Q: The target is a Burkholderiaceae protein containing a colicin D immunity protein domain, and the binder is an antibody Fv.

Target: MQTTELLQELIDAVEAGGDAATFLGEAFISFYRGGKNKVDLRDSCKLDQRNFQLFTEMLTLRRRPGWSDDELHRVEQQIKKLLQITA

Starting design: VH: EVQLVESGAEVKKPGSSVKVSCKASGGNATSYRMSWVRQAPGQGLEWMGRINFVLGFTRYAQKFQGRVTITADESTSTAYMELSSLRSEDTAVYYCARLSRLGRTSIMDYWGQGTTVTVSS VL: QSALTQPASVSGSLGQSVTISCTGTSSNIGGHDYVSWYQQHPGKAPNLMIYDTTRASGVSNRFSGSKSGNTASLTISGLQAEDEADYYCSSAADRFTLVFGGGTKLTVL

Predicted complex (target, then binder):
């Protein structure tokens, strides 16, 4: 999946709401920012097939040629806003 | 409350281009995703394309691929739709609509007032 | 071609119920995709009425949505004069694109 499409899919999945959305959003923040932003990886077993694919592809984002910190940061900011509304 | 205000009516000649703007204001939307939808006189709604203001991500309906360009200016909360190589059949009302996702459903929950574009020689 | 088929028109009498159908395929409505329903009065922008089977905020409980097989349905009970409008269903066409049904003109007799 192309990077921009994957990021759009992740944003859509977080906006959809529910436990999967919360996990994916928190996983993205953990992936991007690290530190104390942690997720329990056992919760990935509760994802349906589509959301599990999104989670696994998320882990590739910083290994892709031409990855952009600014792009990931802007997506993180949008995800934080969505989690505040969905929480 | 979210409000979408579109630019004014346009009269264009065949072969030219039109660019319609849509400014979002109000509310605390956490995502600025916009769709463009048109409606020819007496006809149904036609979905044209989408943009995410944050990513610049765009996708277009196949019918409009190659003629439509959707852009956005995040700093002004404004989306733009440009349609090129205009023909008389492009005469329509052009709506912007905020695109949101609820569960498995993509919805257009807020709509602009519509911009009438008339293509005539 | 639209992947969603609606009747061109339906009619019903004041106080009665009417159902507007939106038929897709096993790859959209019959699968995992849900529809949204929009009402449009003449000269005005469409308004979201139903997404999946849930009413949008402020929509009368006279409006309900359902799904069976490849068909989604909008049911309007207790018809009123102001319900006379065009109604559109919409669903995903592919992962990132949408499509509208052809629209249904509701006439209140």
């Amino acid at each position: 999946m192309q990077t921009t499409e994957l990021l759009q899919e992740l944003i859509d999945a977080v906006e959809a709401g529910g436990d999967a959305a919360t996990f994916l959003g928190e996983a993205f923040i953990s992936f991007y920012r690290g530190g104390k932003n942690k997720v329990d990886l056992r919760d990935s077993c509760k994802l349906d097939q589509r959301n599990f694919q999104l989670f696994t592809e998320m882990l590739t984002l910083r290994r892709r040629p031409g990855w952009s910190d600014d792009e990931l940061h802007r997506v993180e900011q949008q995800i934080k806003k969505l989690l505040q509304i969905t929480a | 409350e979210v409000q979408l205000v579109e630019s004014g009516a346009e009269v264009k000649k065949p072969g030219s281009s039109v660019k319609v703007s849509c400014k979002a204001s109000g509310g605390n939307a956490t995502s600025y995703r916009m769709s463009w939808v048109r409606q020819a006189p007496g006809q149904g709604l036609e979905w044209m394309g989408r943009i995410n203001f944050v990513l610049g991500f765009t996708r277009y309906a196949q019918k409009f691929q190659g003629r439509v360009t959707i852009t956005a200016d995040e700093s002004t909360s404004t989306a733009y739709m440009e349609l090129s190589s205009l023909r008389s059949e492009d005469t329509a009302v052009y709506y912007c609509a905020r695109l949101s996702r609820l569960g498995r459903t993509s919805i257009m929950d807020y709509w602009g007032q519509g911009t009438t574009v008339t293509v005539s020689s | 071609q639209s992947a969603l088929t609606q009747p061109a028109s339906v009619s019903g009498s004041l106080g009665q119920s009417v159902t507007i159908s939106c038929t897709g395929t096993s790859s959209n409505i019959g699968g995992h995709d849900y529809v949204s329903w929009y009402q449009q009065h003449p000269g005005k922008a469409p308004n979201l009425m139903i997404y999946d089977t849930t009413r949008a905020s402020g929509v009368s409980n006279r409006f309900s949505g359902s799904k069976s097989g490849n068909t989604a349905s909008l049911t309007i009970s207790g018809l009123q004069a102001e319900d006379e409008a065009d109604y559109y269903c919409s669903s995903a066409a592919d992962r990132f694109t949408l499509v509208f049904g052809g629209g249904t003109k509701l006439t209140v007799l």

How does this design sit?

A: All structures and binding outcomes here are computed rather than measured. Numbering runs sequentially along each chain. The antibody covers a mostly helical, acidic surface. CDR-H2 and CDR-L3 meet around target Glu5 and Gln8, CDR-H1 faces target Asp12 and Glu15, and CDR-H3 reaches target Ala16 and Asp48.

Q: What does changing heavy-chain serine 106 to tryptophan do?

A: It is predicted to boost binding greatly and becomes the running best. Serine at this CDR-H3 position has no steady contact, whereas tryptophan rests against target Asp12. Light-chain His32 also gains packing and a hydrogen bond with target Arg50. In this background, the broad ring may help seat the loops.

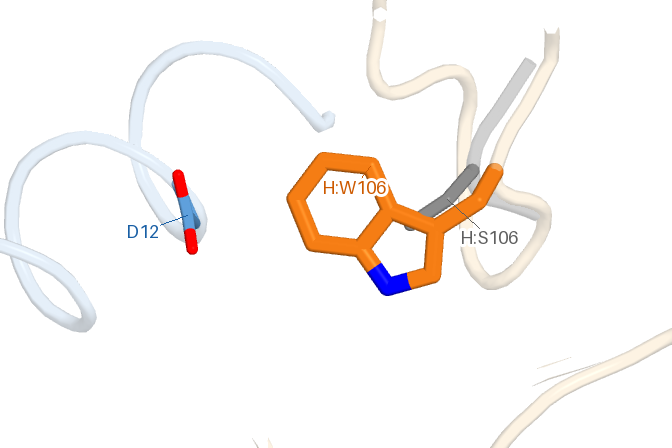
Heavy-chain serine 106 to tryptophan near target Asp12, with the old side chain gray, the new one orange and target residues blue. In every panel, a dashed line is a polar contact in that particular model; only those that persist from model to model count as bonds in the text.

Q: And heavy-chain tryptophan 106 to asparagine?

A: This variant is predicted to be strongly deleterious. Position 106 loses its contact with target Asp12, and light-chain His32 lets go of target Arg50. Asparagine may be too small to stand in for the ring here.

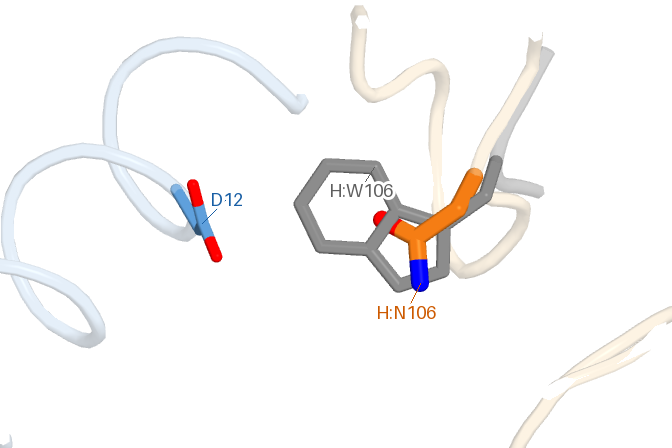
Heavy-chain tryptophan 106 to asparagine, with target Asp12.

Q: How about heavy-chain arginine 101 to valine, also in CDR-H3?

A: It is predicted to destabilize the complex greatly. Valine lies against target Asp12, Glu15 and Ala16, but the backbone hydrogen bond to Glu15 disappears. Despite new polar contacts elsewhere, CDR-H1 loses contacts with target Ile11, Glu15 and Gln78, suggesting that the branched residue shifts the loops.

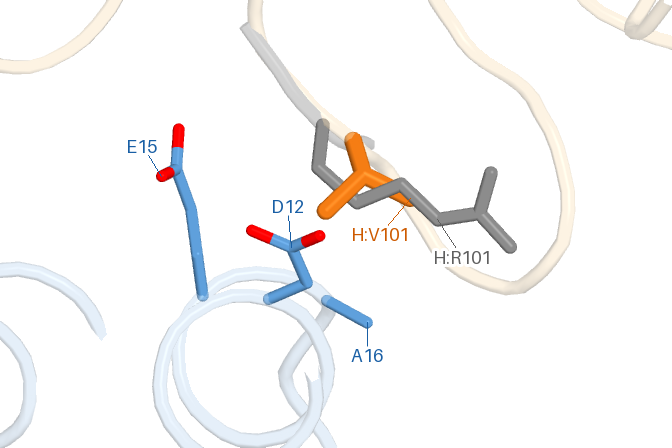
Heavy-chain arginine 101 to valine, with target Asp12, Glu15 and Ala16.

Q: What about heavy-chain glycine 103 to glutamate in that loop?

A: The substitution is predicted to diminish binding. The backbone hydrogen bond with target Ala16 survives, but light-chain His32 loses its hydrogen bond to target Arg50. The loop may benefit from glycine's flexibility.

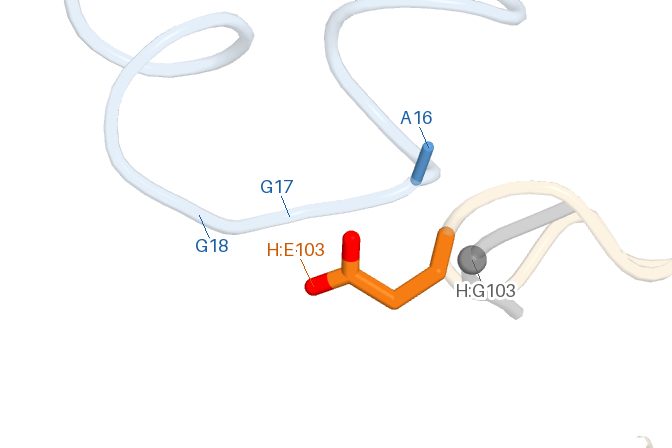
Heavy-chain glycine 103 to glutamate, with target Ala16, Gly17 and Gly18.

Q: In CDR-H1, how does heavy-chain arginine 33 to serine fare?

A: It is predicted to be beneficial and joins heavy-chain Trp106 in the running best. Salt bridges to target Asp12 and Glu15 go, and serine only grazes target Gln8. The loop, however, trades contacts with target Ile11 and Lys81 for packing on Ile85 through heavy-chain Asn28 and Tyr32. A smaller residue may let it settle better.

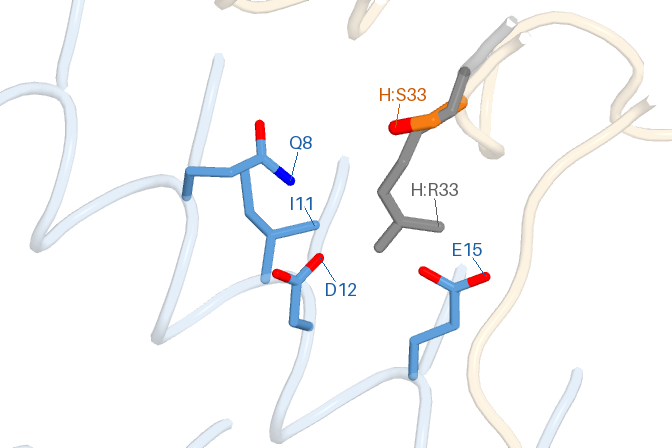
Heavy-chain arginine 33 to serine, with target Gln8, Ile11, Asp12 and Glu15.

Q: And heavy-chain tryptophan 106 to glutamate?

A: This is predicted to diminish binding sharply. The ring's packing gives way to a negative charge beside target Asp12, which probably repels it.

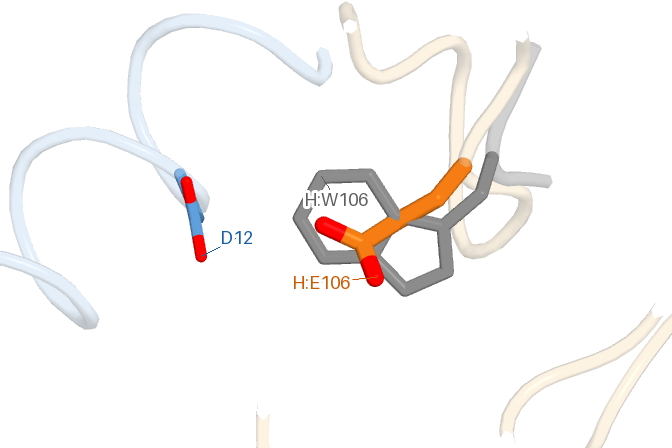
Heavy-chain tryptophan 106 to glutamate, with target Asp12.

Q: What happens with heavy-chain serine 100 to arginine, in CDR-H3?

A: It is predicted to stabilize the complex and is carried into the running best. Serine only brushes target Glu15, while arginine hydrogen-bonds to its backbone. Heavy-chain Tyr32 also gains packing on target Leu82. Arginine's reach and positive charge plausibly suit this acidic helix end.

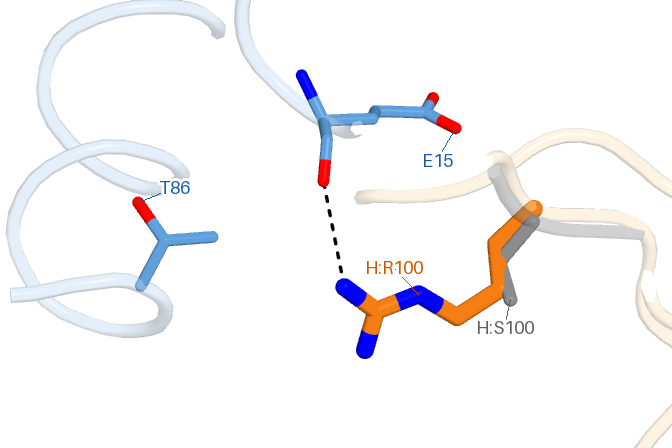
Heavy-chain serine 100 to arginine, with target Glu15 and Thr86.

Q: What about heavy-chain phenylalanine 57 to serine, in CDR-H2?

A: The variant is predicted to be highly deleterious. Phenylalanine lies across target Thr4, Glu5 and Gln8. With serine, the antibody cannot be placed reliably, so lost packing is only a likely explanation.

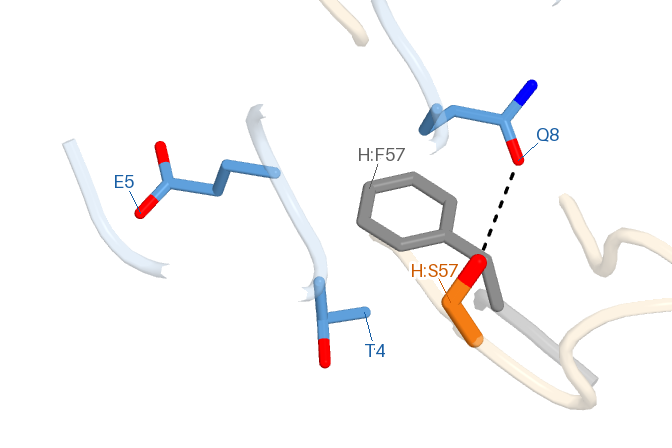
Heavy-chain phenylalanine 57 to serine, with target Thr4, Glu5 and Gln8.

Q: And heavy-chain leucine 102 to isoleucine?

A: It is predicted to be neutral, so leucine stays. At this CDR-H3 position, both similarly sized side chains merely skim target Glu15 and Ala16.

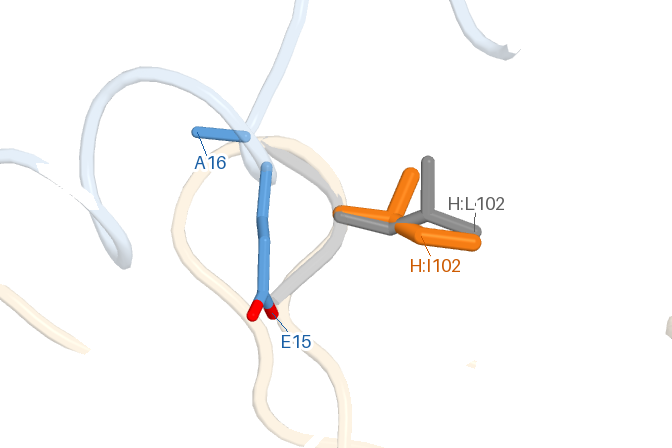
Heavy-chain leucine 102 to isoleucine, with target Glu15 and Ala16.

Q: How does heavy-chain tyrosine 32 to isoleucine fare in CDR-H1?

A: It is predicted to destabilize the complex. Tyrosine packs against target Glu15, Leu82 and Ile85, while isoleucine hardly reaches Glu15 and Gln78. A new salt bridge from heavy-chain Arg100 to target Glu15 apparently cannot replace the ring's coverage.

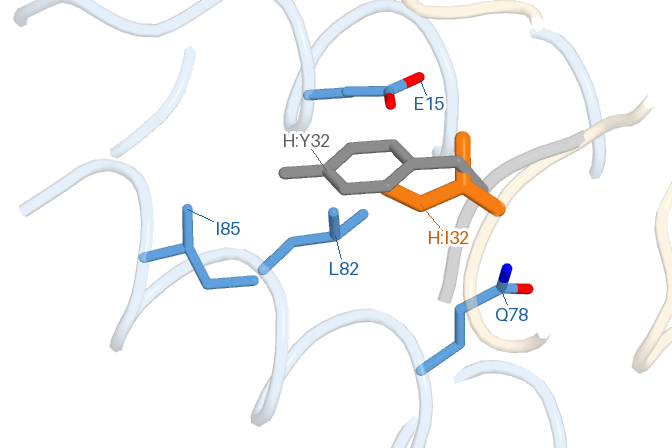
Heavy-chain tyrosine 32 to isoleucine, with target Glu15, Gln78, Leu82 and Ile85.

Q: What does changing heavy-chain tryptophan 106 to serine do now?

A: It is predicted to be neutral, and tryptophan stays. Packing on target Asp12 is lost, while light-chain Arg95 gains a salt bridge to target Glu5. The ring's earlier advantage seems to depend on context, perhaps fading once heavy-chain Ser33 and Arg100 are present, though no variant separates their roles in this.

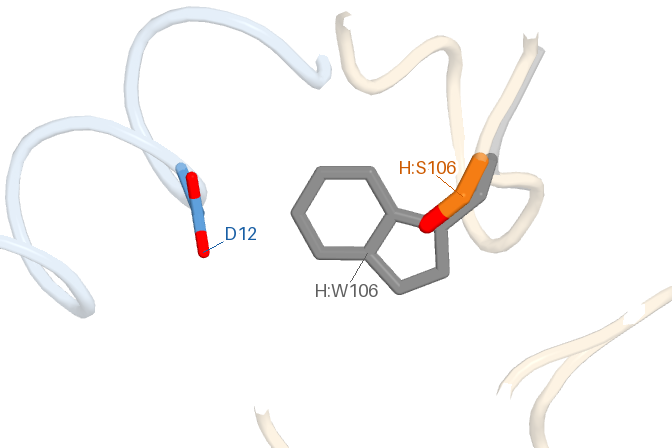
Heavy-chain tryptophan 106 to serine, with target Asp12.

Q: And heavy-chain tyrosine 32 to asparagine?

A: This substitution is predicted to be deleterious. Asparagine hydrogen-bonds to target Glu15 but gives up Leu82 and Ile85. As with isoleucine, the shorter side chain seems unable to cover that hydrophobic patch.

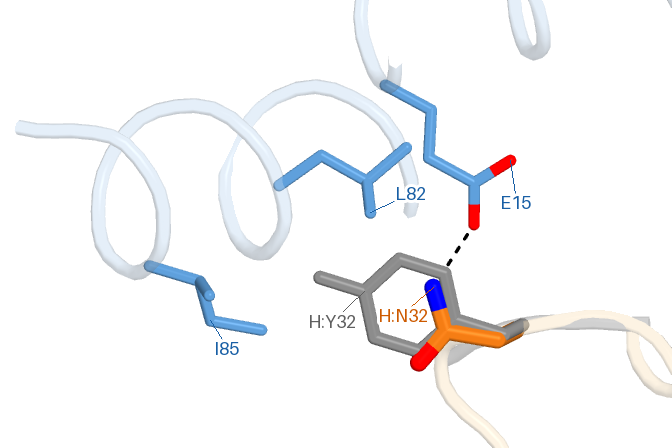
Heavy-chain tyrosine 32 to asparagine, with target Glu15, Leu82 and Ile85.

Q: How about heavy-chain arginine 104 to lysine, in CDR-H3?

A: Binding is predicted to stay about the same, so arginine remains. Lysine loses the salt bridge to target Asp48 and finds no steady partner, suggesting that this bridge adds little.

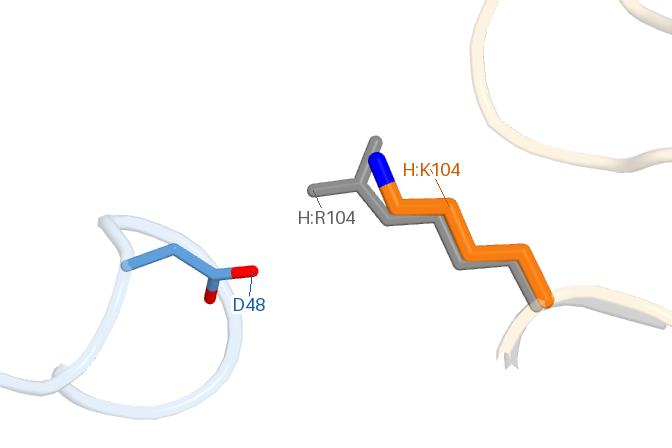
Heavy-chain arginine 104 to lysine, with target Asp48.

Q: What about heavy-chain asparagine 28 to valine, in CDR-H1?

A: It is predicted to be neutral and is not kept. Both residues rest on target Ile85, so polarity appears to matter little here.

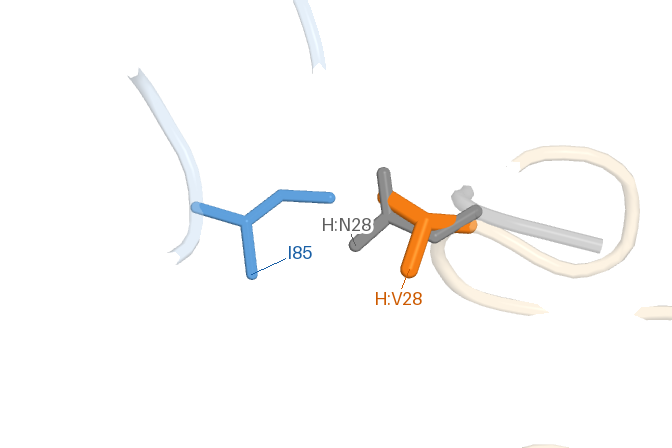
Heavy-chain asparagine 28 to valine, with target Ile85.

Q: And nearby, heavy-chain serine 31 to threonine?

A: The complex is predicted to be about as stable, and serine stays. Threonine keeps the backbone hydrogen bond to target Gln78 and adds packing on Lys81 and Leu82, without evident benefit from its extra methyl group.

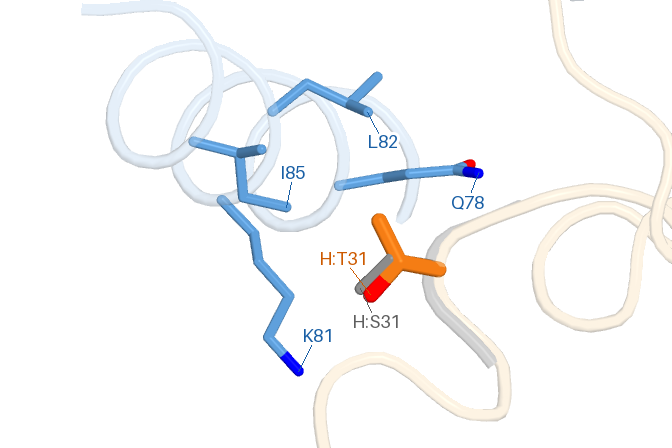
Heavy-chain serine 31 to threonine, with target Gln78, Lys81, Leu82 and Ile85.

Q: What does light-chain histidine 32 to tyrosine do in CDR-L1?

A: It is predicted to be neutral, leaving the running best unchanged. Both rings pack against target Arg50, but the hydrogen bond moves from Arg50 to target Asp48, which loses its salt bridge with heavy-chain Arg104. The changes may cancel.

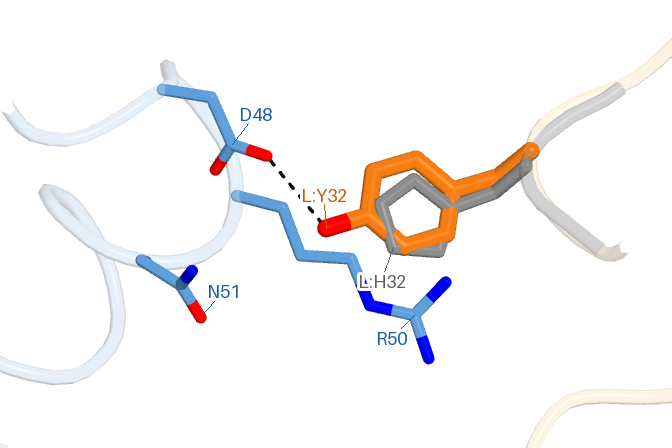
Light-chain histidine 32 to tyrosine, with target Asp48, Arg50 and Asn51.

Q: How does heavy-chain phenylalanine 57 to leucine fare?

A: It is predicted to destabilize the complex severely. Leucine still meets target Thr4 and Gln8 but misses Glu5. Heavy-chain Asn52 also loses its hold on target Gln8, and heavy-chain Tyr32 leaves target Ile85. Together with the serine variant, this suggests that the flat ring matters beyond hydrophobicity alone.

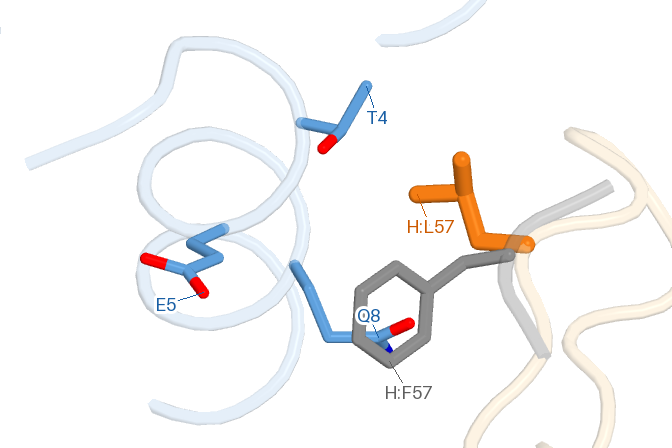
Heavy-chain phenylalanine 57 to leucine, with target Thr4, Glu5 and Gln8.

Q: Which design is best overall?

A: The one combining three heavy-chain substitutions: serine 106 to tryptophan, arginine 33 to serine and serine 100 to arginine. Together they are predicted to boost binding greatly over the start, with a confidently modelled interface.

Final design: VH: EVQLVESGAEVKKPGSSVKVSCKASGGNATSYSMSWVRQAPGQGLEWMGRINFVLGFTRYAQKFQGRVTITADESTSTAYMELSSLRSEDTAVYYCARLRRLGRTWIMDYWGQGTTVTVSS VL: QSALTQPASVSGSLGQSVTISCTGTSSNIGGHDYVSWYQQHPGKAPNLMIYDTTRASGVSNRFSGSKSGNTASLTISGLQAEDEADYYCSSAADRFTLVFGGGTKLTVL

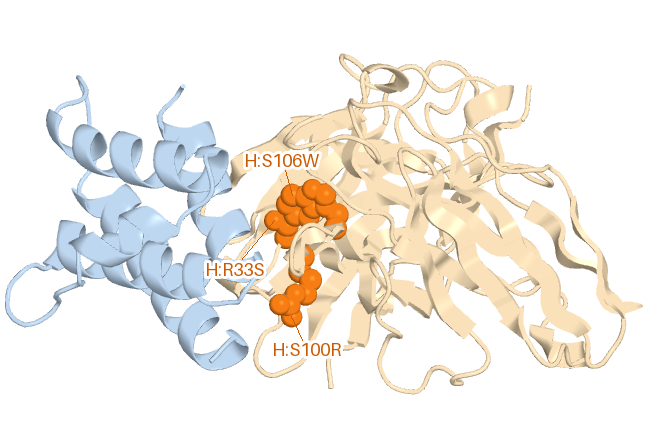
The final complex, with the target pale blue, the binder pale orange and side chains that differ from the start as orange spheres.

Q: What does this target want from a binder?

A: The predictions favor aromatic rings on its helices: heavy-chain Phe57 across target Thr4, Glu5 and Gln8, and heavy-chain Tyr32 spanning target Glu15, Leu82 and Ile85. Near target Glu15 and Ala16, they favor arginines at heavy-chain 100 and 101 and glycine at 103, all making hydrogen bonds that involve backbone. At heavy-chain 33, small serine is preferred to salt-bridging arginine.

Heavy-chain 106 suits tryptophan, although serine does about as well in the final background. Heavy-chain 28, 31, 102 and 104 and light-chain 32 tolerate the substitutions tried. On the heavy chain, the predictions argue against removing the rings at 32 and 57, valine at 101, glutamate at 103, and asparagine or glutamate at 106 beside target Asp12.